The target is the bacterial endoribonuclease YoeB.

Target sequence: MSKKRSKKLSKSPESPSNESLEQLDRSSVFEPDFREDLRFWIESDRKVALRIMDLVEAVMRDPFDGIGKPEPLKYLAANTWSRRITDEHRLVYEVYRDRVKFLQARFHYSR

Starting nanobody, numbered sequentially rather than by an antibody scheme: EVQLVESGGGLVQPGGSLTLSCAASGSTSIIEGAAWYRQAPGKKRELVAGILRSGRTFYMDSVKGRFTISRDNAKNSVYLQMNSLRAEDTAVYYCAAFDLRGGPDLQYWGQGTLVTVSS

Predicted starting complex, target first:
Amino acid sequence: MSKKRSKKLSKSPESPSNESLEQLDRSSVFEPDFREDLRFWIESDRKVALRIMDLVEAVMRDPFDGIGKPEPLKYLAANTWSRRITDEHRLVYEVYRDRVKFLQARFHYSR
Amino acid sequence: EVQLVESGGGLVQPGGSLTLSCAASGSTSIIEGAAWYRQAPGKKRELVAGILRSGRTFYMDSVKGRFTISRDNAKNSVYLQMNSLRAEDTAVYYCAAFDLRGGPDLQYWGQGTLVTVSS
């Protein structure tokens, strides 16, 4: 049960030109704050940057389950979720039918 | 130490407008997210509006089109513009600030400001 449908989709016997191009599930949208945070981590701590990309891949596979303890931010919005990057930092994203918007990947202390 | 201070509450006639303000002081930051909640007598506290660092906003259905949440990062402040007020909007309004490290619970709350809409 685990992978038989995904193998069939990746190995479509139909015309590869039309079906393969139009079978995108959700697109990834990287909002400006997320891009700034990722750049910060690329420059300061490569392991954290790689962890963020692992989390992004996991979110695209299943926005609601997987690594990083996905939690809804129900006190702010129904569509918004977080996953743990580290003890202090969270990946925050919004889930839509056709896309996931990655909003931020770093906690910003005021001090 | 960590304080959220609401202001702008008062008595207003139906159809009137008020602007609520919430200023954060001390080590508290509203950068990650902030929300306005309200509690009417005998009812549970309910989320009215929220705003994230990205500027994304959320509203309960009954206030959409009438209320607007906004933020001013330079002043570490959040606002709730309330228009077309109705008697059912009467409540104590609370500002809350989000610290995502603390999990799903809001970490900091203000003392509340009373809004009374009376015909």

All structures and outcomes described here are computed rather than measured, with each mutation judged at the predicted interface.

## Round 1: S27D+L100D+R101S

The binder mutations S27D+L100D+R101S are predicted to be harmful relative to the starting design, which serves as the reference until a variant improves on it. They add acidic groups to CDR1 and CDR3 and remove a hydrophobic and a basic side chain from CDR3. Neither design docks reliably, so contacts cannot explain the result.

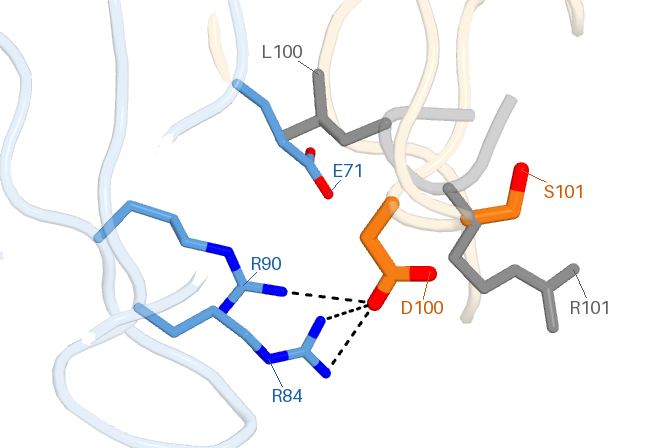
Binder L100D+R101S near target E71, R84 and R90, with the old binder overlaid on the new pose (old side chains gray, new ones orange, target residues blue). These views use one predicted model apiece and draw its polar contacts as dashes; the text follows the consensus of the predictions, so the two can differ.

## Round 2: S29Y+R56N+R101F

S29Y+R56N+R101F is also predicted to be harmful. CDR1 and CDR3 each gain an aromatic ring, and CDR2 trades an arginine for a short amide. The binder's placement remains uncertain.

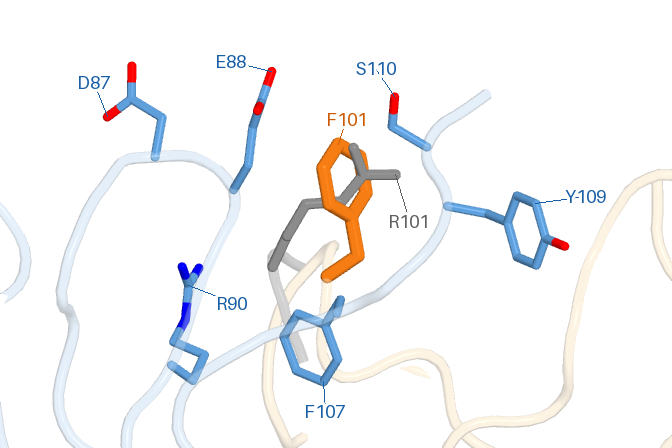
Binder R101F with target E88, R90, F107 and Y109.

## Round 3: A34I+R53Q+R101W

The prediction for A34I+R53Q+R101W is a harmful effect. The set adds hydrophobic bulk to CDR1 and CDR3 and removes positive charge from CDR2 and CDR3, without producing a well-defined complex.

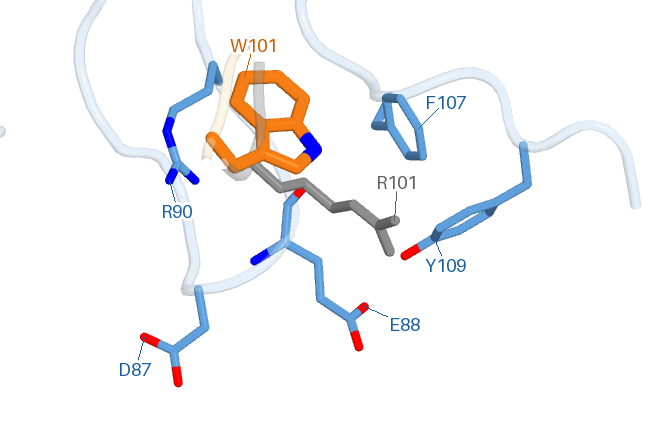
Binder R101W with target E88, R90, F107 and Y109.

## Round 4: E32L

E32L is predicted to be harmful. It replaces a CDR1 carboxylate with a nonpolar side chain, but no dependable pose is available to show why this matters.

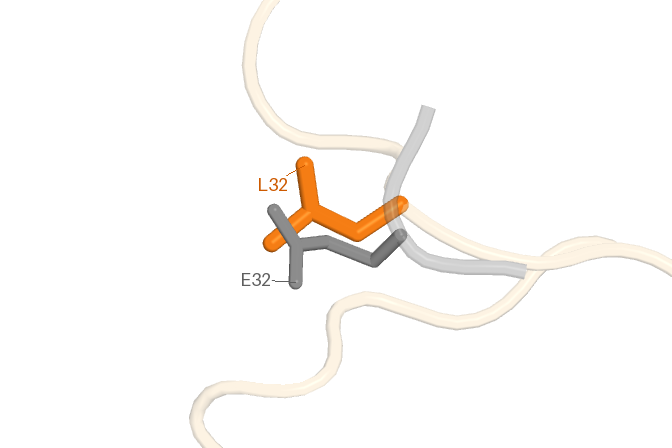
Binder E32L, with the old binder overlaid on the new pose and no target residue close enough to draw.

## Round 5: G50I

G50I comes out as harmful in the prediction. A branched side chain in place of this CDR2 glycine could crowd its neighbours, although the docking is too uncertain to test that idea.

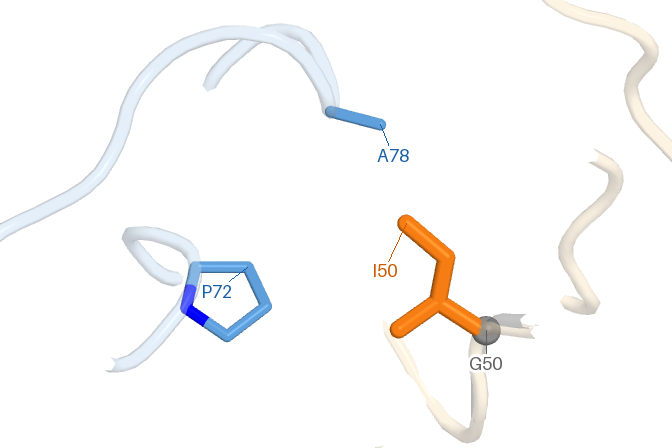
Binder G50I near target P72 and A78, with the old binder overlaid on the new pose.

## Round 6: S27E+R101K+L106E

Together, S27E+R101K+L106E are predicted to be harmful. CDR1 and CDR3 each gain a negative charge while position 101 stays basic. The binding mode is still unresolved.

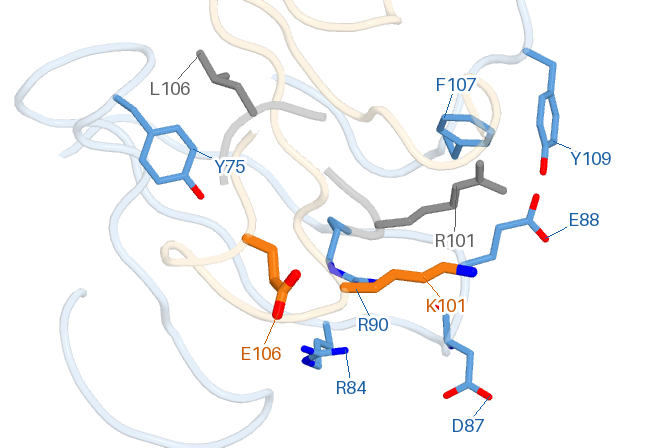
Binder R101K+L106E with target Y75, E88, R90 and F107.

## Round 7: R101W

On its own, R101W is predicted to be harmful, as is the set containing it in round 3. Exchanging this CDR3 arginine for a bulky indole yields no interface reliable enough to interpret.

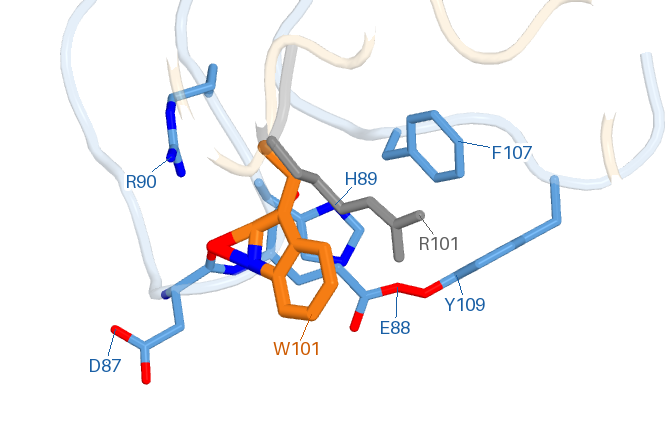
Binder R101W with target D87, E88, H89 and R90.

## Round 8: P104Y

A harmful effect is predicted for P104Y. Tyrosine lifts proline's constraint on the CDR3 backbone and adds an aromatic ring, yet the binder finds no convincing position on the target.

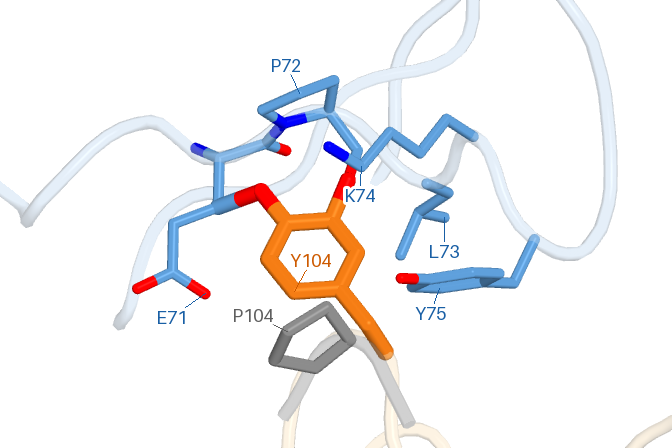
Binder P104Y beside target residues E71 to Y75.

## Round 9: R101N

R101N is likewise predicted to be harmful, and the starting design remains the reference. No trustworthy contacts are available, but the setbacks with both a small amide and a large ring suggest that arginine's charge or reach is useful at this CDR3 position.

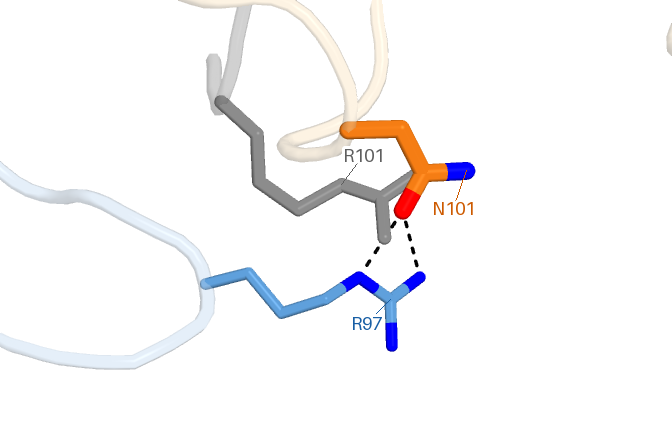
Binder R101N near target R97, with the old binder overlaid on the new pose.

## Round 10: R56Y

R56Y is predicted to be helpful, and this variant becomes the reference. The binder, previously without a reliable placement, now adopts a defined pose. In CDR2, Y56 lies against target E31 and L103 and forms hydrogen bonds with target E94 and K101. Tyrosine plausibly suits this mixed surface because its ring can cover nonpolar atoms while its hydroxyl both donates and accepts hydrogen bonds.

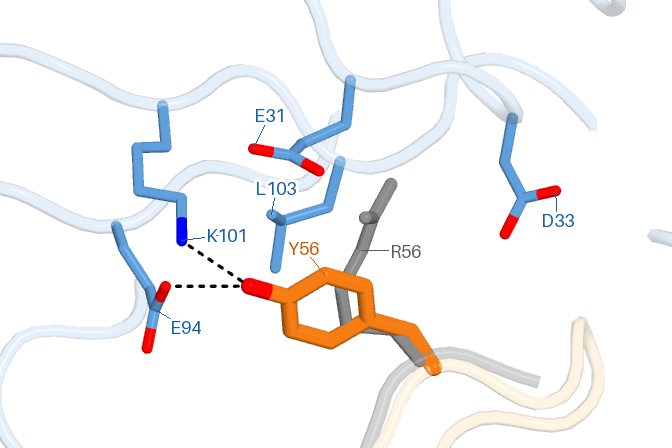
Binder R56Y among target E31, E94, K101 and L103, with the old binder overlaid on the new pose.

## Round 11: S54R

Added to R56Y, S54R is predicted to be strongly helpful and is carried forward. The CDR2 serine forms a hydrogen bond with target Q104. Arginine instead makes salt bridges with target D33, E36 and D37, hydrogen-bonds to the backbone of target D33 and R106, and rests against D33 and H108. A long, positively charged side chain reaching this acidic helical patch is the likely source of the gain.

Other contacts shift as well. Binder L100 moves from target L73 to F107, binder R101 gains packing with target R90 and Y109, and binder R53 loses its hydrogen bond to the target H108 backbone.

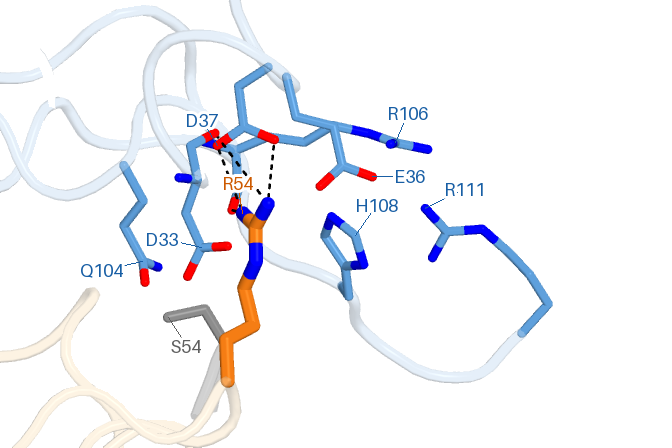
Binder S54R with target D33, E36, D37, Q104, R106 and H108.

## Round 12: L106P

Against the new reference, L106P is predicted to be harmful and is not kept. The CDR3 leucine has no consistent target contact, whereas proline meets target Y75. Binder R53 also gains contacts with target H108, and binder F98 with target L76, but binder R101 no longer packs against target R90. That loss, or proline's restriction of the loop, may outweigh the added contacts.

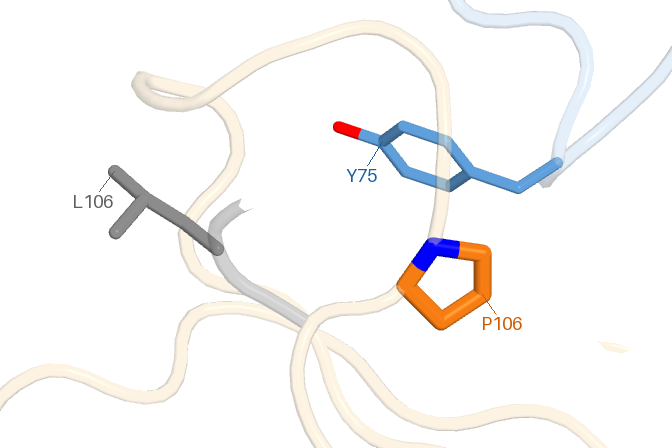
Binder L106P beside target Y75, with the old binder overlaid on the new pose.

## Round 13: F98S+L100V+Q107F

The CDR3 combination F98S+L100V+Q107F is predicted to be severely harmful. Binder S98 still touches target Y75, though without a ring, and position 100 switches from target F107 to Y109. The binder's new F107 keeps the glutamine's contact with target Y75 and adds K74.

Binder Y37 and R53 gain hydrogen bonds to the target backbone, but binder R101 loses its packing with target E88 and R90, along with the hydrogen bond from its own backbone to R90. A poorer fit of CDR3 is a reasonable explanation, although no single mutation can be blamed.

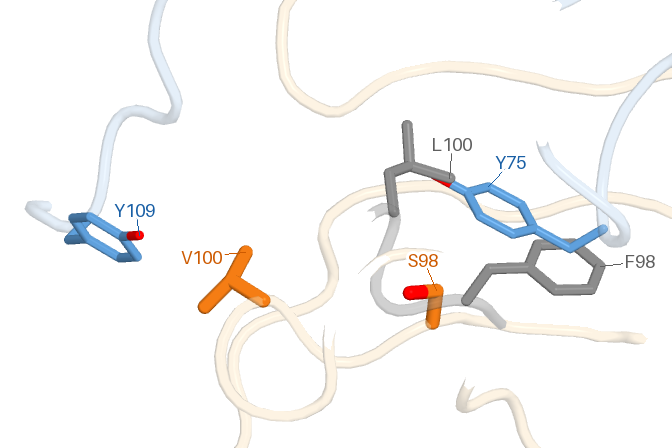
Binder F98S+L100V with target Y75 and Y109, with the old binder overlaid on the new pose.

## Round 14: F58Y

F58Y is predicted to be very harmful. In the reference, this CDR2 phenylalanine nestles among target L76, A77, T80, E94 and L103, whereas tyrosine retains only A77. Nearby binder Y56 also loses its contact with target E31 and its hydrogen bond to target K101. The site appears to accommodate the extra hydroxyl poorly, with the disturbance spreading along CDR2.

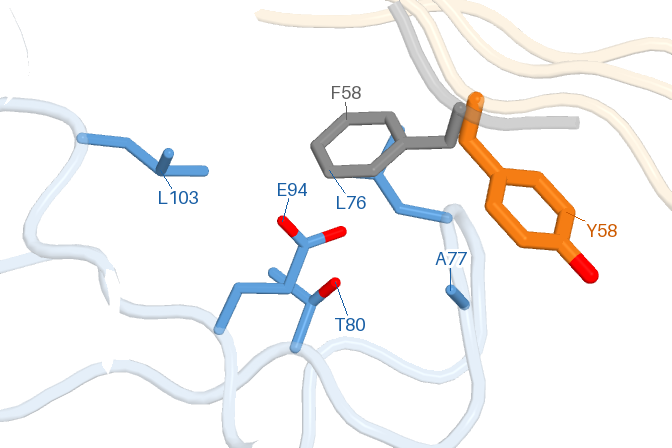
Binder F58Y among target L76, A77, T80, E94 and L103.

## Round 15: F58S

A strongly harmful effect is also predicted for F58S, so the reference keeps phenylalanine. Serine only grazes target A77 and gives up the ring's other contacts, while binder R101 loses its packing and hydrogen bond with target Y109. New CDR3 contacts with target L73, Y75 and L76 do not compensate. Taken with F58Y, this suggests that the site needs both bulk and a nonpolar tip.

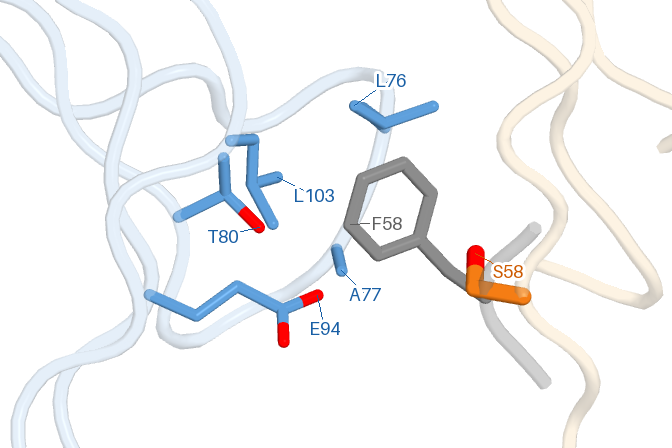
Binder F58S among target L76, A77, T80, E94 and L103.

## Round 16: G33A+A34N+G102V

G33A+A34N+G102V is predicted to be helpful, and all three mutations join the reference. In CDR1, A33 sits against target L76, which glycine only brushes. Position 34 remains marginally in contact with L76, and CDR3 position 102 has no persistent target partner before or after.

Binder E32 exchanges a hydrogen bond to target Q104 for one to the H108 backbone, while binder L52 and R53 gain packing with target L103 and H108, respectively. The added methyl at position 33 may tighten the fit, but its effect cannot be separated from those of the other two mutations.

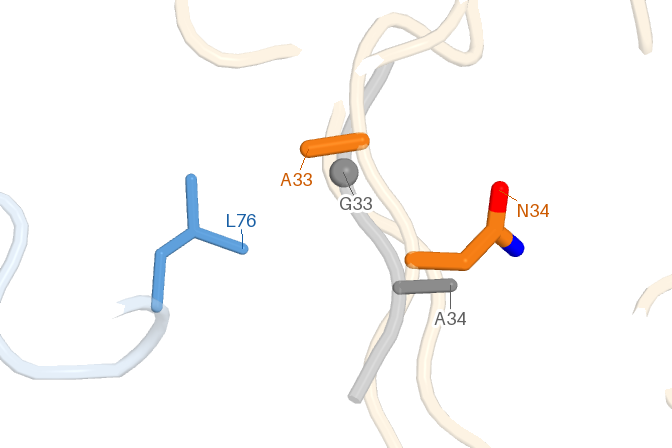
Binder G33A+A34N beside target L76.

## Round 17: S29T

S29T is predicted to be harmless but brings no clear benefit, leaving the reference unchanged. The CDR1 serine lightly touches target H108 and Y109, and threonine makes similarly faint contact with H108 and S110. An extra methyl probably matters little at this edge of the interface.

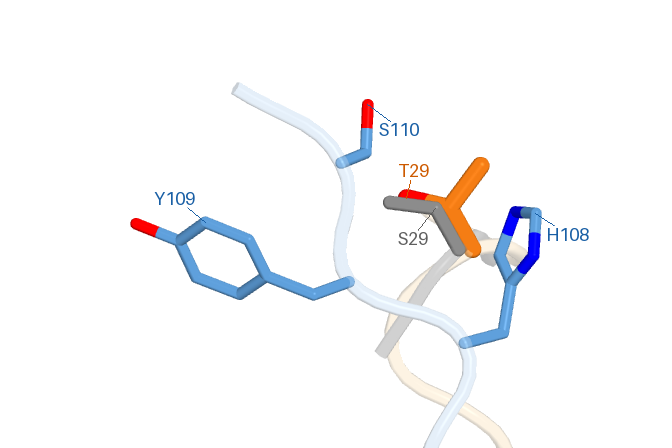
Binder S29T near target H108, Y109 and S110.

## The resulting design and what the predictions favor

The best design carries G33A+A34N+S54R+R56Y+G102V. It is predicted to be far better than the starting nanobody, and its interface is modelled with confidence.

Final sequence: EVQLVESGGGLVQPGGSLTLSCAASGSTSIIEANAWYRQAPGKKRELVAGILRRGYTFYMDSVKGRFTISRDNAKNSVYLQMNSLRAEDTAVYYCAAFDLRVGPDLQYWGQGTLVTVSS

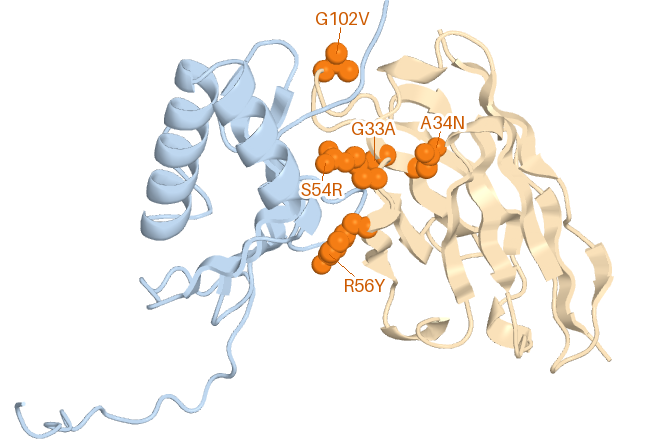
The final complex, with the target pale blue, the binder pale orange and side chains that differ from the start shown as orange spheres.

The predictions favor a binder anchored through CDR2. Arginine at position 54 complements target D33, E36 and D37. Tyrosine at 56 combines packing against target E31 and L103 with hydrogen bonds to E94 and K101, and phenylalanine at 58 covers the largely nonpolar patch around target L76, A77 and L103.

Around this core, the modelled interface places hydrophobic or aromatic side chains (binder A33, F98, L100 and framework Y37 and L47) on the target loop bearing L73, Y75 and L76. The benefit of A33 is seen only together with N34 and V102. Long, charged side chains appear worth keeping at binder E32, which meets target F107 and H108, and at binder R101, which lies against target E88, R90 and F107.

The predictions disfavor a small or hydroxyl-bearing residue at binder position 58, as well as CDR3 changes that loosen binder R101 from target R90, even when they add contacts elsewhere.